# Mutating a minibinder against a TlpA family reductase

The target is a TlpA family protein disulfide reductase from Flavobacteriia.

Target sequence: MKKFITTFFLLTFLFPVFSQESEFPDISIPDLNGNRVNIKSLSTEGKPVVLAFWATWCGPCMLELNAINDKMDDWKSETDFKFYAISLDDSKTVGRVQPMVNGKGWEFDILLDTNNDLKRLLNFSTPPFTVIVKDGKILYRHVGYQPGAEDNLYEQIKGVVN

Starting binder sequence: MNEKEKKKELKKLRKELKELQKIYDAVFDTYEALKKAFPDDKEATAALFAFFLKVNAILHKIHDAIDEEIEEVESQ

A model of the two together, with the target as the first chain:
Amino acid sequence: MKKFITTFFLLTFLFPVFSQESEFPDISIPDLNGNRVNIKSLSTEGKPVVLAFWATWCGPCMLELNAINDKMDDWKSETDFKFYAISLDDSKTVGRVQPMVNGKGWEFDILLDTNNDLKRLLNFSTPPFTVIVKDGKILYRHVGYQPGAEDNLYEQIKGVVN
Amino acid sequence: MNEKEKKKELKKLRKELKELQKIYDAVFDTYEALKKAFPDDKEATAALFAFFLKVNAILHKIHDAIDEEIEEVESQ
């Protein structure tokens, strides 16, 4: 009986160690005007940086970004953070990014990961993918979207601002 | 493949990507319209969303196959 209790305690203790976190990649990517942005650097300037990865061929991404756009003014009035929607569209589809942003009426900033270098460094397969970065570290990662999940994202943003 | 044949094939494949994007857009618009038709039925809305996710995943596989074919033609 003592041996089972000791083994269970060791397994429980190990799980928290494996959940500690990662450095955000040190790369710069362009916005729609070609101005380059380094997210790691920006995340050290006193407020978190929230990233939402999407593509013009990603229906669930558009649902998420519509929901975020609808709430962005309220969120920004309460909480101080930076937000970027990062397109994974490659050279064959990147031409649709600006027209889609205009047609959806999205007002947040857009960055381009056209070569998918940032996607590969972050080791995720498919958008939607969301991260919160602060002081060069990834504090939150989420794969996928369900309607209403933007409310949990905002709770996570508020949790890291402190 | 000669340059004329390569150019024709790439033009065809890029047109297929454009048509696929129209399907993505139609699927999205259909989902939004059906969601509005059942605003208080959570079971129907969850089933509709699950179906939408599955269709989008299949369209993405088709997109990847077209991308692979374009890259293959470009390498010839």
């Amino acid at each position: 009986m003592k041996k089972f209790i000791t083994t269970f305690f060791l397994l429980t203790f190990l799980f928290p160690v494996f959940s500690q976190e990662s450095e955000f990649p040190d790369i710069s990517i362009p916005d729609l005007n070609g101005n380059r942005v380094n997210i790691k650097s920006l995340s050290t300037e006193g407020k978190p940086v929230v990233l939402a990865f999407w593509a013009t061929w990603c229906g669930p991404c558009m649902l998420e970004l519509n929901a975020i756009n609808d709430k962005m003014d309220d969120w920004k009035s309460e909480t101080d953070f930076k937000f970027y929607a990062i397109s994974l569209d490659d050279s064959k589809t990147v031409g649709r990014v600006q027209p889609m942003v205009n047609g959806k009426g999205w007002e947040f900033d857009i960055l381009l990961d056209t070569n998918n270098d940032l996607k590969r460094l972050l080791n995720f397969s498919t958008p939607p993918f969301t991260v919160i970065v602060k002081d060069g570290k990834i504090l939150y990662r989420h794969v996928g979207y369900q309607p209403g999940a933007e409310d949990n994202l905002y709770e996570q943003i508020k949790g890291v601002v402190n | 493949m000669n340059e004329k044949e390569k150019k024709k094939e790439l033009k065809k494949l890029r047109k297929e990507l454009k048509e696929l994007q129209k399907i993505y857009d139609a699927v999205f618009d259909t989902y939004e319209a059906l969601k509005k038709a059942f605003p208080d039925d959570k079971e129907a809305t969850a089933a509709l969303f699950a179906f939408f996710l599955k269709v989008n995943a299949i369209l993405h596989k088709i997109h990847d196959a077209i991308d692979e074919e374009i890259e293959e033609v470009e390498s010839q």

All structures and outcomes here are computed predictions, and none has been tested at the bench.

## Around the target's Trp57 and Pro60

Step 1 makes Tyr24Arg in the binder's first helix, where the tyrosine rests against target Trp57. By the model, the mutant is more likely to bind, and it becomes the parent, the design on which further mutations are made. Arg24 still lies against the tryptophan and adds a hydrogen bond to its backbone. Arginine probably suits the spot because it combines a long packing surface with a tip that donates hydrogen bonds.

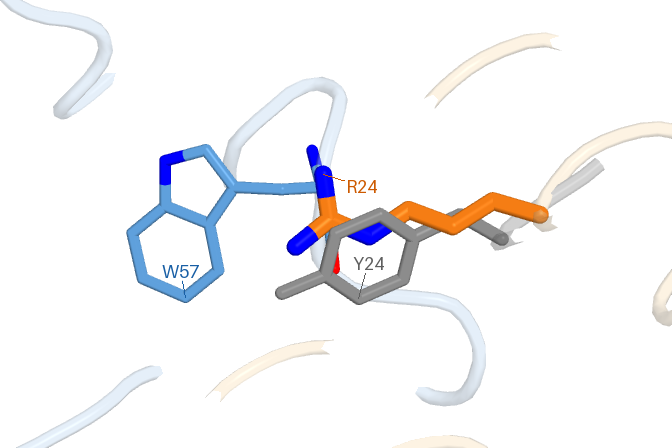
Tyr24Arg beside target Trp57, with the old side chain in gray, the new one in orange and the target in blue. In every panel, a dashed line is a polar contact in that particular model; the text follows the consensus of the predictions, so the two can differ.

Step 2, Leu53Pro, replaces a leucine in the second helix that touches target Pro60. Binding becomes far less likely in the model, so the leucine stays. No reliable placement of the binder emerges. Proline lacks the backbone NH that a helix needs, so it may distort this whole stretch.

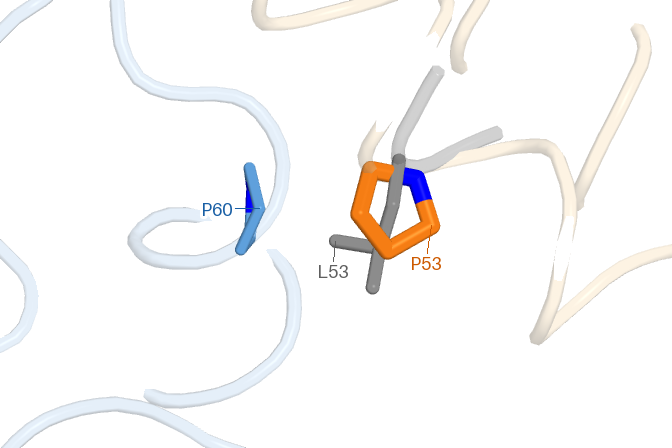
Leu53Pro laid onto the parent's pose, beside target Pro60.

In step 3 the mutation is Gln21Phe. This first-helix glutamine hydrogen-bonds to the backbone of target Thr56 and leans on target Arg96. The model finds the variant less likely to bind, and it is dropped. The binder sits differently, with Phe21 making no lasting contact. A phenyl ring cannot replace the amide's hydrogen bond, which may help fix the pose.

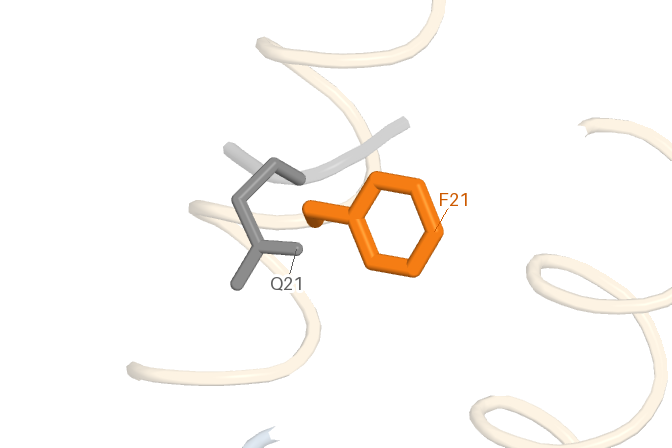
Gln21Phe, with the parent laid onto the variant's pose.

## The surface around the target's Leu63

Step 4 tries Phe28Asp, at a first-helix ring lying against target Met62 and Leu63. The result is predicted to be much less likely to bind, and the parent stands. With no dependable pose to inspect, the likely explanation is that a short, charged side chain cannot cover this hydrophobic patch and is costly to bury there.

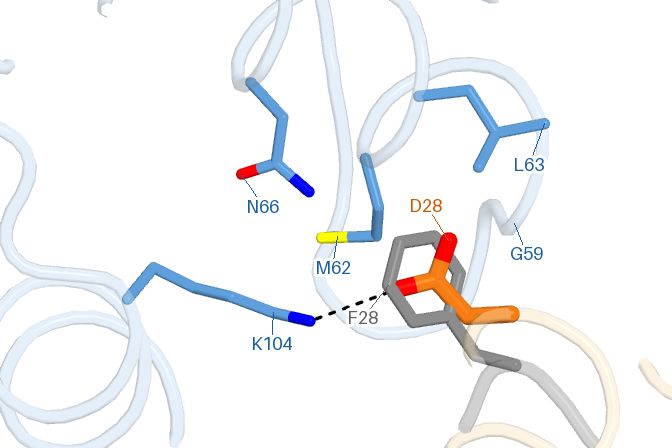
Phe28Asp among target Gly59, Met62, Leu63, Asn66 and Lys104.

Phe52Trp, in step 5, enlarges a second-helix ring that covers target Gly59, Pro60 and Leu63. The modelled likelihood of binding falls sharply, and Phe52 is retained. The variant has no trustworthy pose. Glycine lets a ring come close to the target's backbone, perhaps so close that an indole has no room.

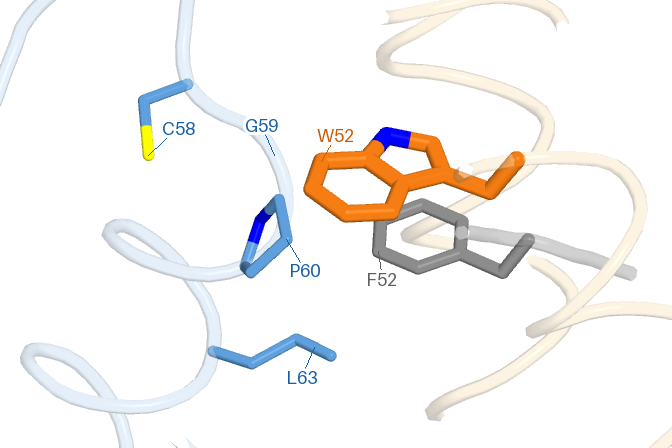
Phe52Trp laid onto the parent's pose, with target Cys58, Gly59, Pro60 and Leu63.

Step 6 moves a turn along that helix for Phe49Tyr, where the phenylalanine touches target Leu63, Gln146 and Pro147. The model rates this design more likely to bind, so the parent now carries Tyr24Arg/Phe49Tyr. Tyr49 preserves the packing and gains a hydrogen bond to the backbone of target Tyr145. The ring seems already well placed to bring a hydroxyl to that loop.

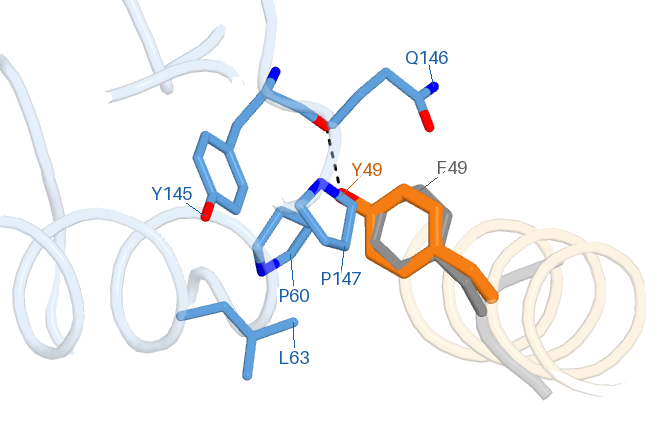
Phe49Tyr with target Pro60, Leu63, Tyr145, Gln146 and Pro147.

Step 7 is Tyr31Val, at a first-helix tyrosine that also meets target Leu63. This variant is far less likely to bind, by the model, and is set aside. Val31 has no stable contact, and the interface shifts. Binder Gln21 now packs against target Thr56, while target Lys104 gains packing from binder Phe28 and a salt bridge from binder Asp29. Meanwhile binder Tyr49 loses target Tyr145 and Gln146, and binder Phe52 leaves target Pro60. Valine is probably too short to reach the leucine, and the new contacts apparently do not compensate.

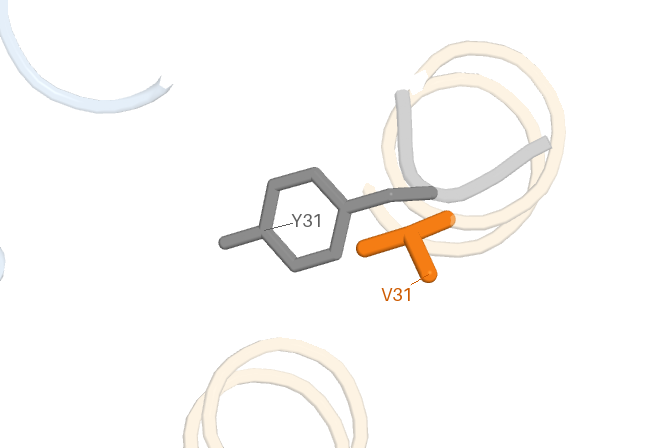
Tyr31Val, with the parent laid onto the variant's pose.

## The target's stretch from Thr56 to Pro60

Step 8 puts Gln21Tyr at the glutamine that contacts the target's Thr56 backbone and Arg96. The prediction makes binding much less likely, and the glutamine remains. The model cannot place this binder with any certainty. Tyrosine can form hydrogen bonds, but its rigid ring presumably holds the hydroxyl away from where the amide sat.

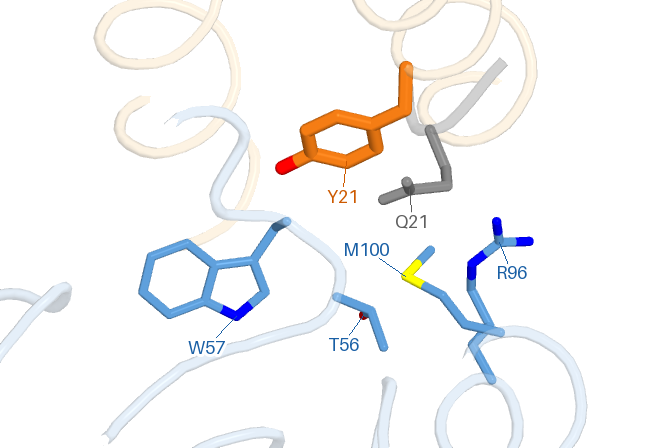
Gln21Tyr laid onto the parent's pose, with target Thr56, Trp57, Arg96 and Met100.

Step 9 repeats Gln21Phe, replacing the same contacts in a parent that now has Tyr49. The model judges it far less likely to bind, and again it is discarded. This time no convincing pose appears. Taken together, the substitutions here suggest that the site prefers a slim polar side chain to an aromatic ring.

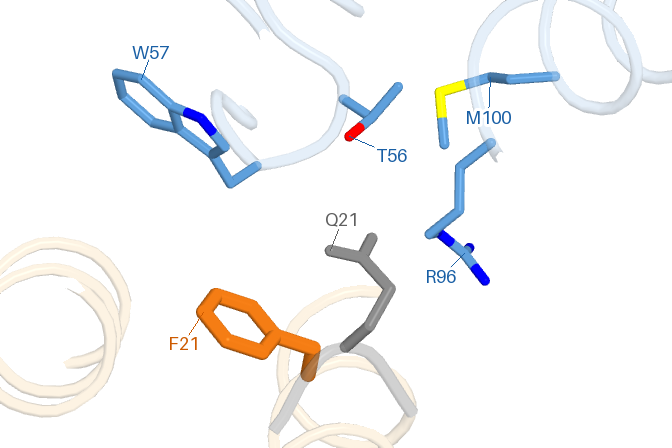
Gln21Phe laid onto the parent's pose, with target Thr56, Trp57, Arg96 and Met100.

With Phe52Tyr, step 10 adds a hydroxyl to the ring over target Gly59, Pro60 and Leu63. Binding is predicted to be far less likely, leaving the parent unchanged. The complex is too uncertain to read. Both tyrosine and tryptophan add bulk and a polar group, and this site may tolerate neither, although the same hydroxyl found a partner at binder position 49.

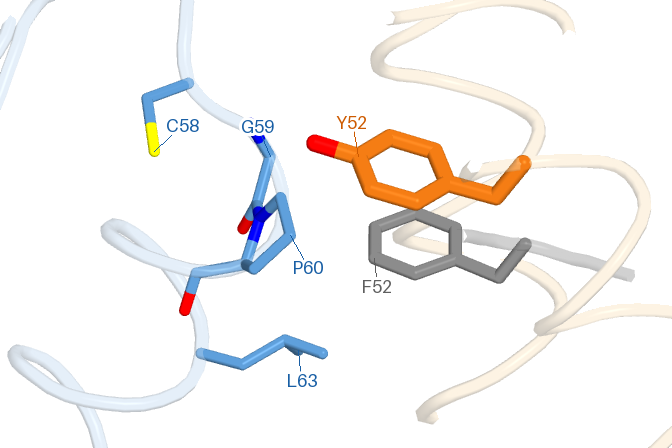
Phe52Tyr laid onto the parent's pose, with target Cys58, Gly59, Pro60 and Leu63.

## The target loops carrying Lys92 and Trp57

Step 11 introduces Asp67Tyr in the second helix. The aspartate packs against target Lys92 and forms a salt bridge with it, but also sits near the like charge of target Asp90. By the model, the mutant is less likely to bind, and it is not kept. Tyr67 touches both target residues and hydrogen-bonds to Asp90, while binder Arg14 and Leu17 lose their hold on the lysine. Those losses and the missing salt bridge probably outweigh any relief from repulsion.

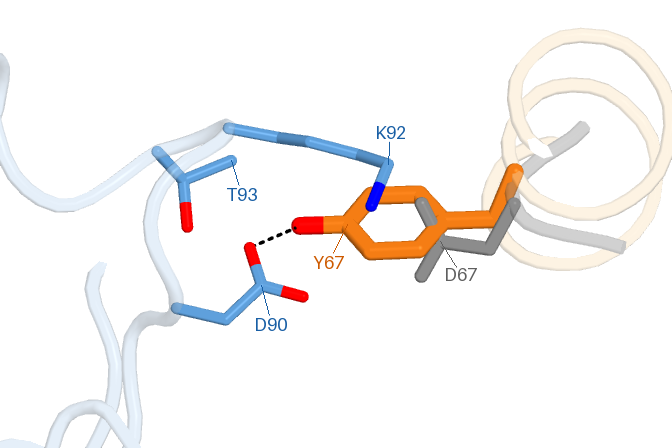
Asp67Tyr with target Asp90, Lys92 and Thr93.

Step 12, Leu17Val, changes a first-helix leucine that rests on target Lys92. The predicted chance of binding drops steeply, so Leu17 stays. The model settles on no clear pose. Valine is shorter and less comfortable in a helix, and may fail to reach the lysine's hydrocarbon stem.

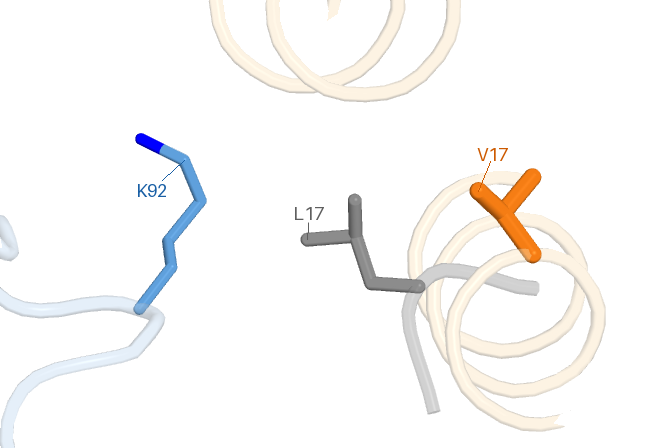
Leu17Val laid onto the parent's pose, beside target Lys92.

A turn away, step 13 makes Arg14Ile at another residue touching target Lys92. The variant comes out of the model much less likely to bind and is passed over. Its placement is unreliable. One possibility is that this position favors a flexible, water-friendly side chain over a hydrophobic one.

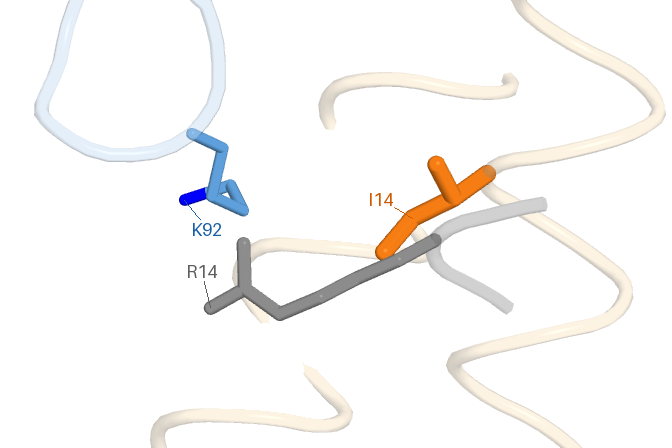
Arg14Ile laid onto the parent's pose, beside target Lys92.

Step 14 tests His60Trp, where a second-helix histidine lies against target Trp57. The model considers binding far less likely, and the histidine is kept. There is no credible pose to examine, but the larger indole may crowd the target's own tryptophan.

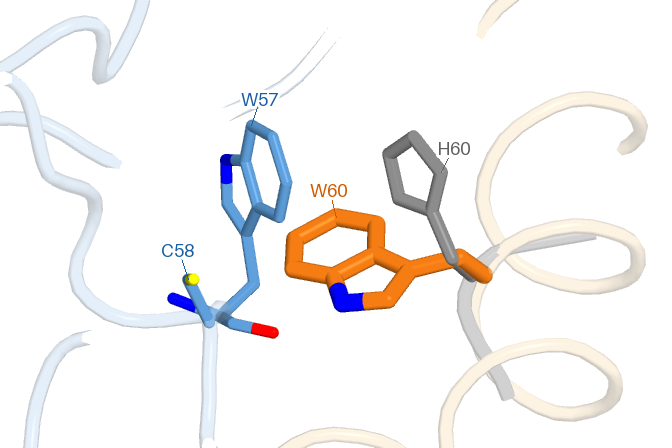
His60Trp laid onto the parent's pose, with target Trp57 and Cys58.

## The target's Arg96 and the rim of the interface

Step 15 reverses a charge with Lys18Asp, at a first-helix lysine that has no steady partner on the target. The design is more likely to bind, according to the model, and the mutation joins the parent. Asp18 forms a salt bridge with target Arg96, which also gains a hydrogen bond to the backbone of binder Leu17. That arginine now lies near the like charge of binder Arg24, and binder Arg14 leaves target Lys92. The new charge pair seems to be worth these costs.

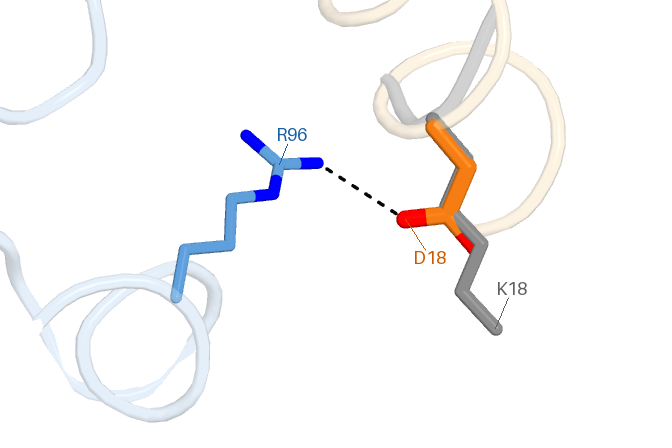
Lys18Asp beside target Arg96.

Step 16 makes Arg14Phe, now that this arginine has no lasting target contact. Predicted binding is much less likely, and the parent is retained. No pose is well defined, and lost contacts cannot explain the result. Both replacements tried here are hydrophobic and remove a charge, so the effect may lie within the binder itself.

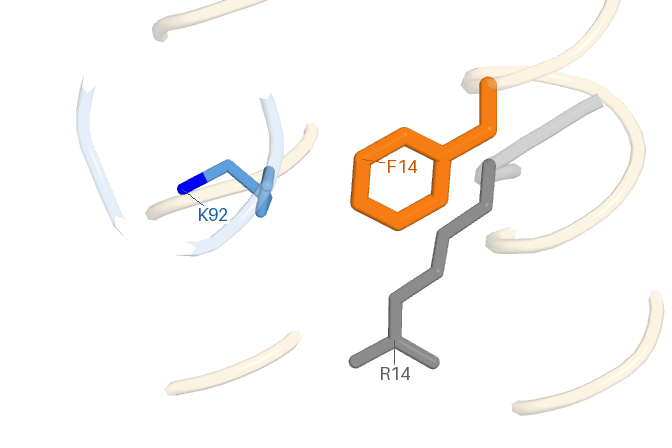
Arg14Phe laid onto the parent's pose, beside target Lys92.

In step 17, Leu17Gln replaces the leucine whose side chain meets target Lys92 and whose backbone bonds to target Arg96. It is far less likely to bind in the model's estimate, and is not carried forward. Gln17 only grazes target Lys92, Thr93 and Arg96. Binder Glu71 gains a salt bridge to the lysine, but target Arg96 loses a hydrogen bond with binder Gln21 and is no longer close to binder Arg24. Alongside the valine result, this suggests that leucine's reach and nonpolar shape both matter.

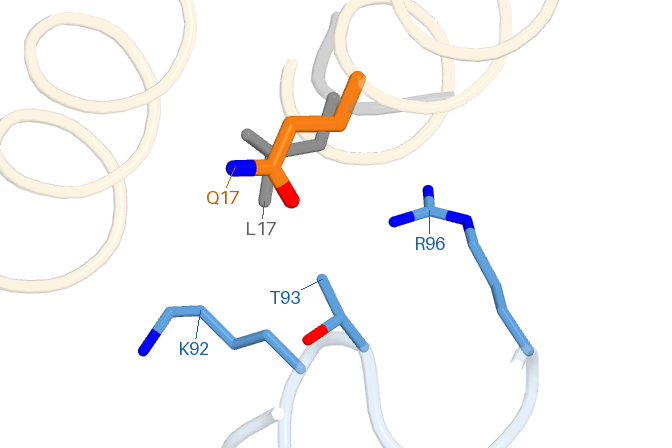
Leu17Gln with target Lys92, Thr93 and Arg96.

Step 18 is Ser75Ala, near the binder's C terminus, where the serine makes no persistent contact with the target. By the model, binding is far less likely, so the serine stays. The variant cannot be placed reliably, and the contacts offer no explanation for so large an effect.

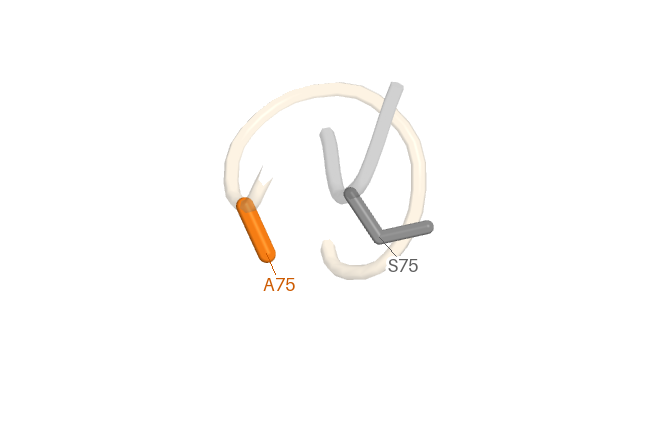
Ser75Ala laid onto the parent's pose.

## The interface as a whole

The best design is Lys18Asp/Tyr24Arg/Phe49Tyr. The model finds it far more likely to bind than the starting binder and is confident of its interface.

Final binder sequence: MNEKEKKKELKKLRKELDELQKIRDAVFDTYEALKKAFPDDKEATAALYAFFLKVNAILHKIHDAIDEEIEEVESQ

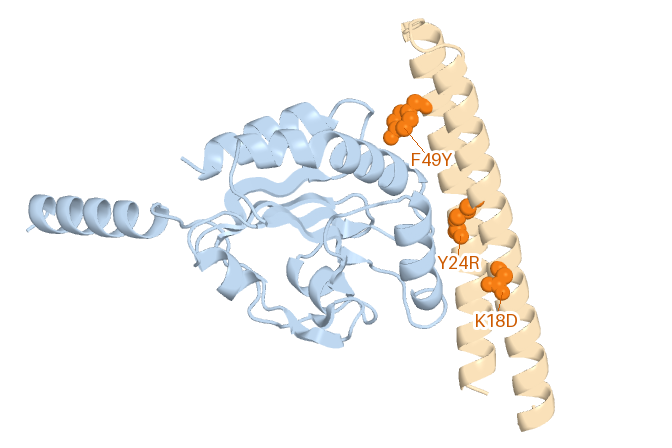
The final complex, with the target in pale blue, the binder in pale orange and the side chains changed from the start as orange spheres.

The predictions favor a binder that fits closely over the target's Gly59, Pro60, Met62 and Leu63. Binder Phe28, Tyr31, Phe52 and Leu53 supply that hydrophobic cover, with a plain phenyl ring preferred at position 52. Around it, they favor side chains that hydrogen-bond to the target's backbone: binder Gln21 to Thr56, binder Arg24 to Trp57 and binder Tyr49 to Tyr145. Binder Asn56 does the same at target Gly59, though it was never varied. Target Trp57 also rests against binder His60 and the untested His63.

The target's Lys92 and Arg96 are best met, in these predictions, by acidic partners at binder positions 67 and 18 respectively, with binder Leu17 and the untested Ile70 packed against the lysine.

On the binder, the predictions disfavor aromatic rings at 21 and 67, larger rings at 52 and 60, aspartate at 28, valine at 31, a shorter or polar residue at 17, and proline at 53. They also disfavor hydrophobic replacements for Arg14 and alanine for Ser75, so a position without a steady target contact is not necessarily free to change.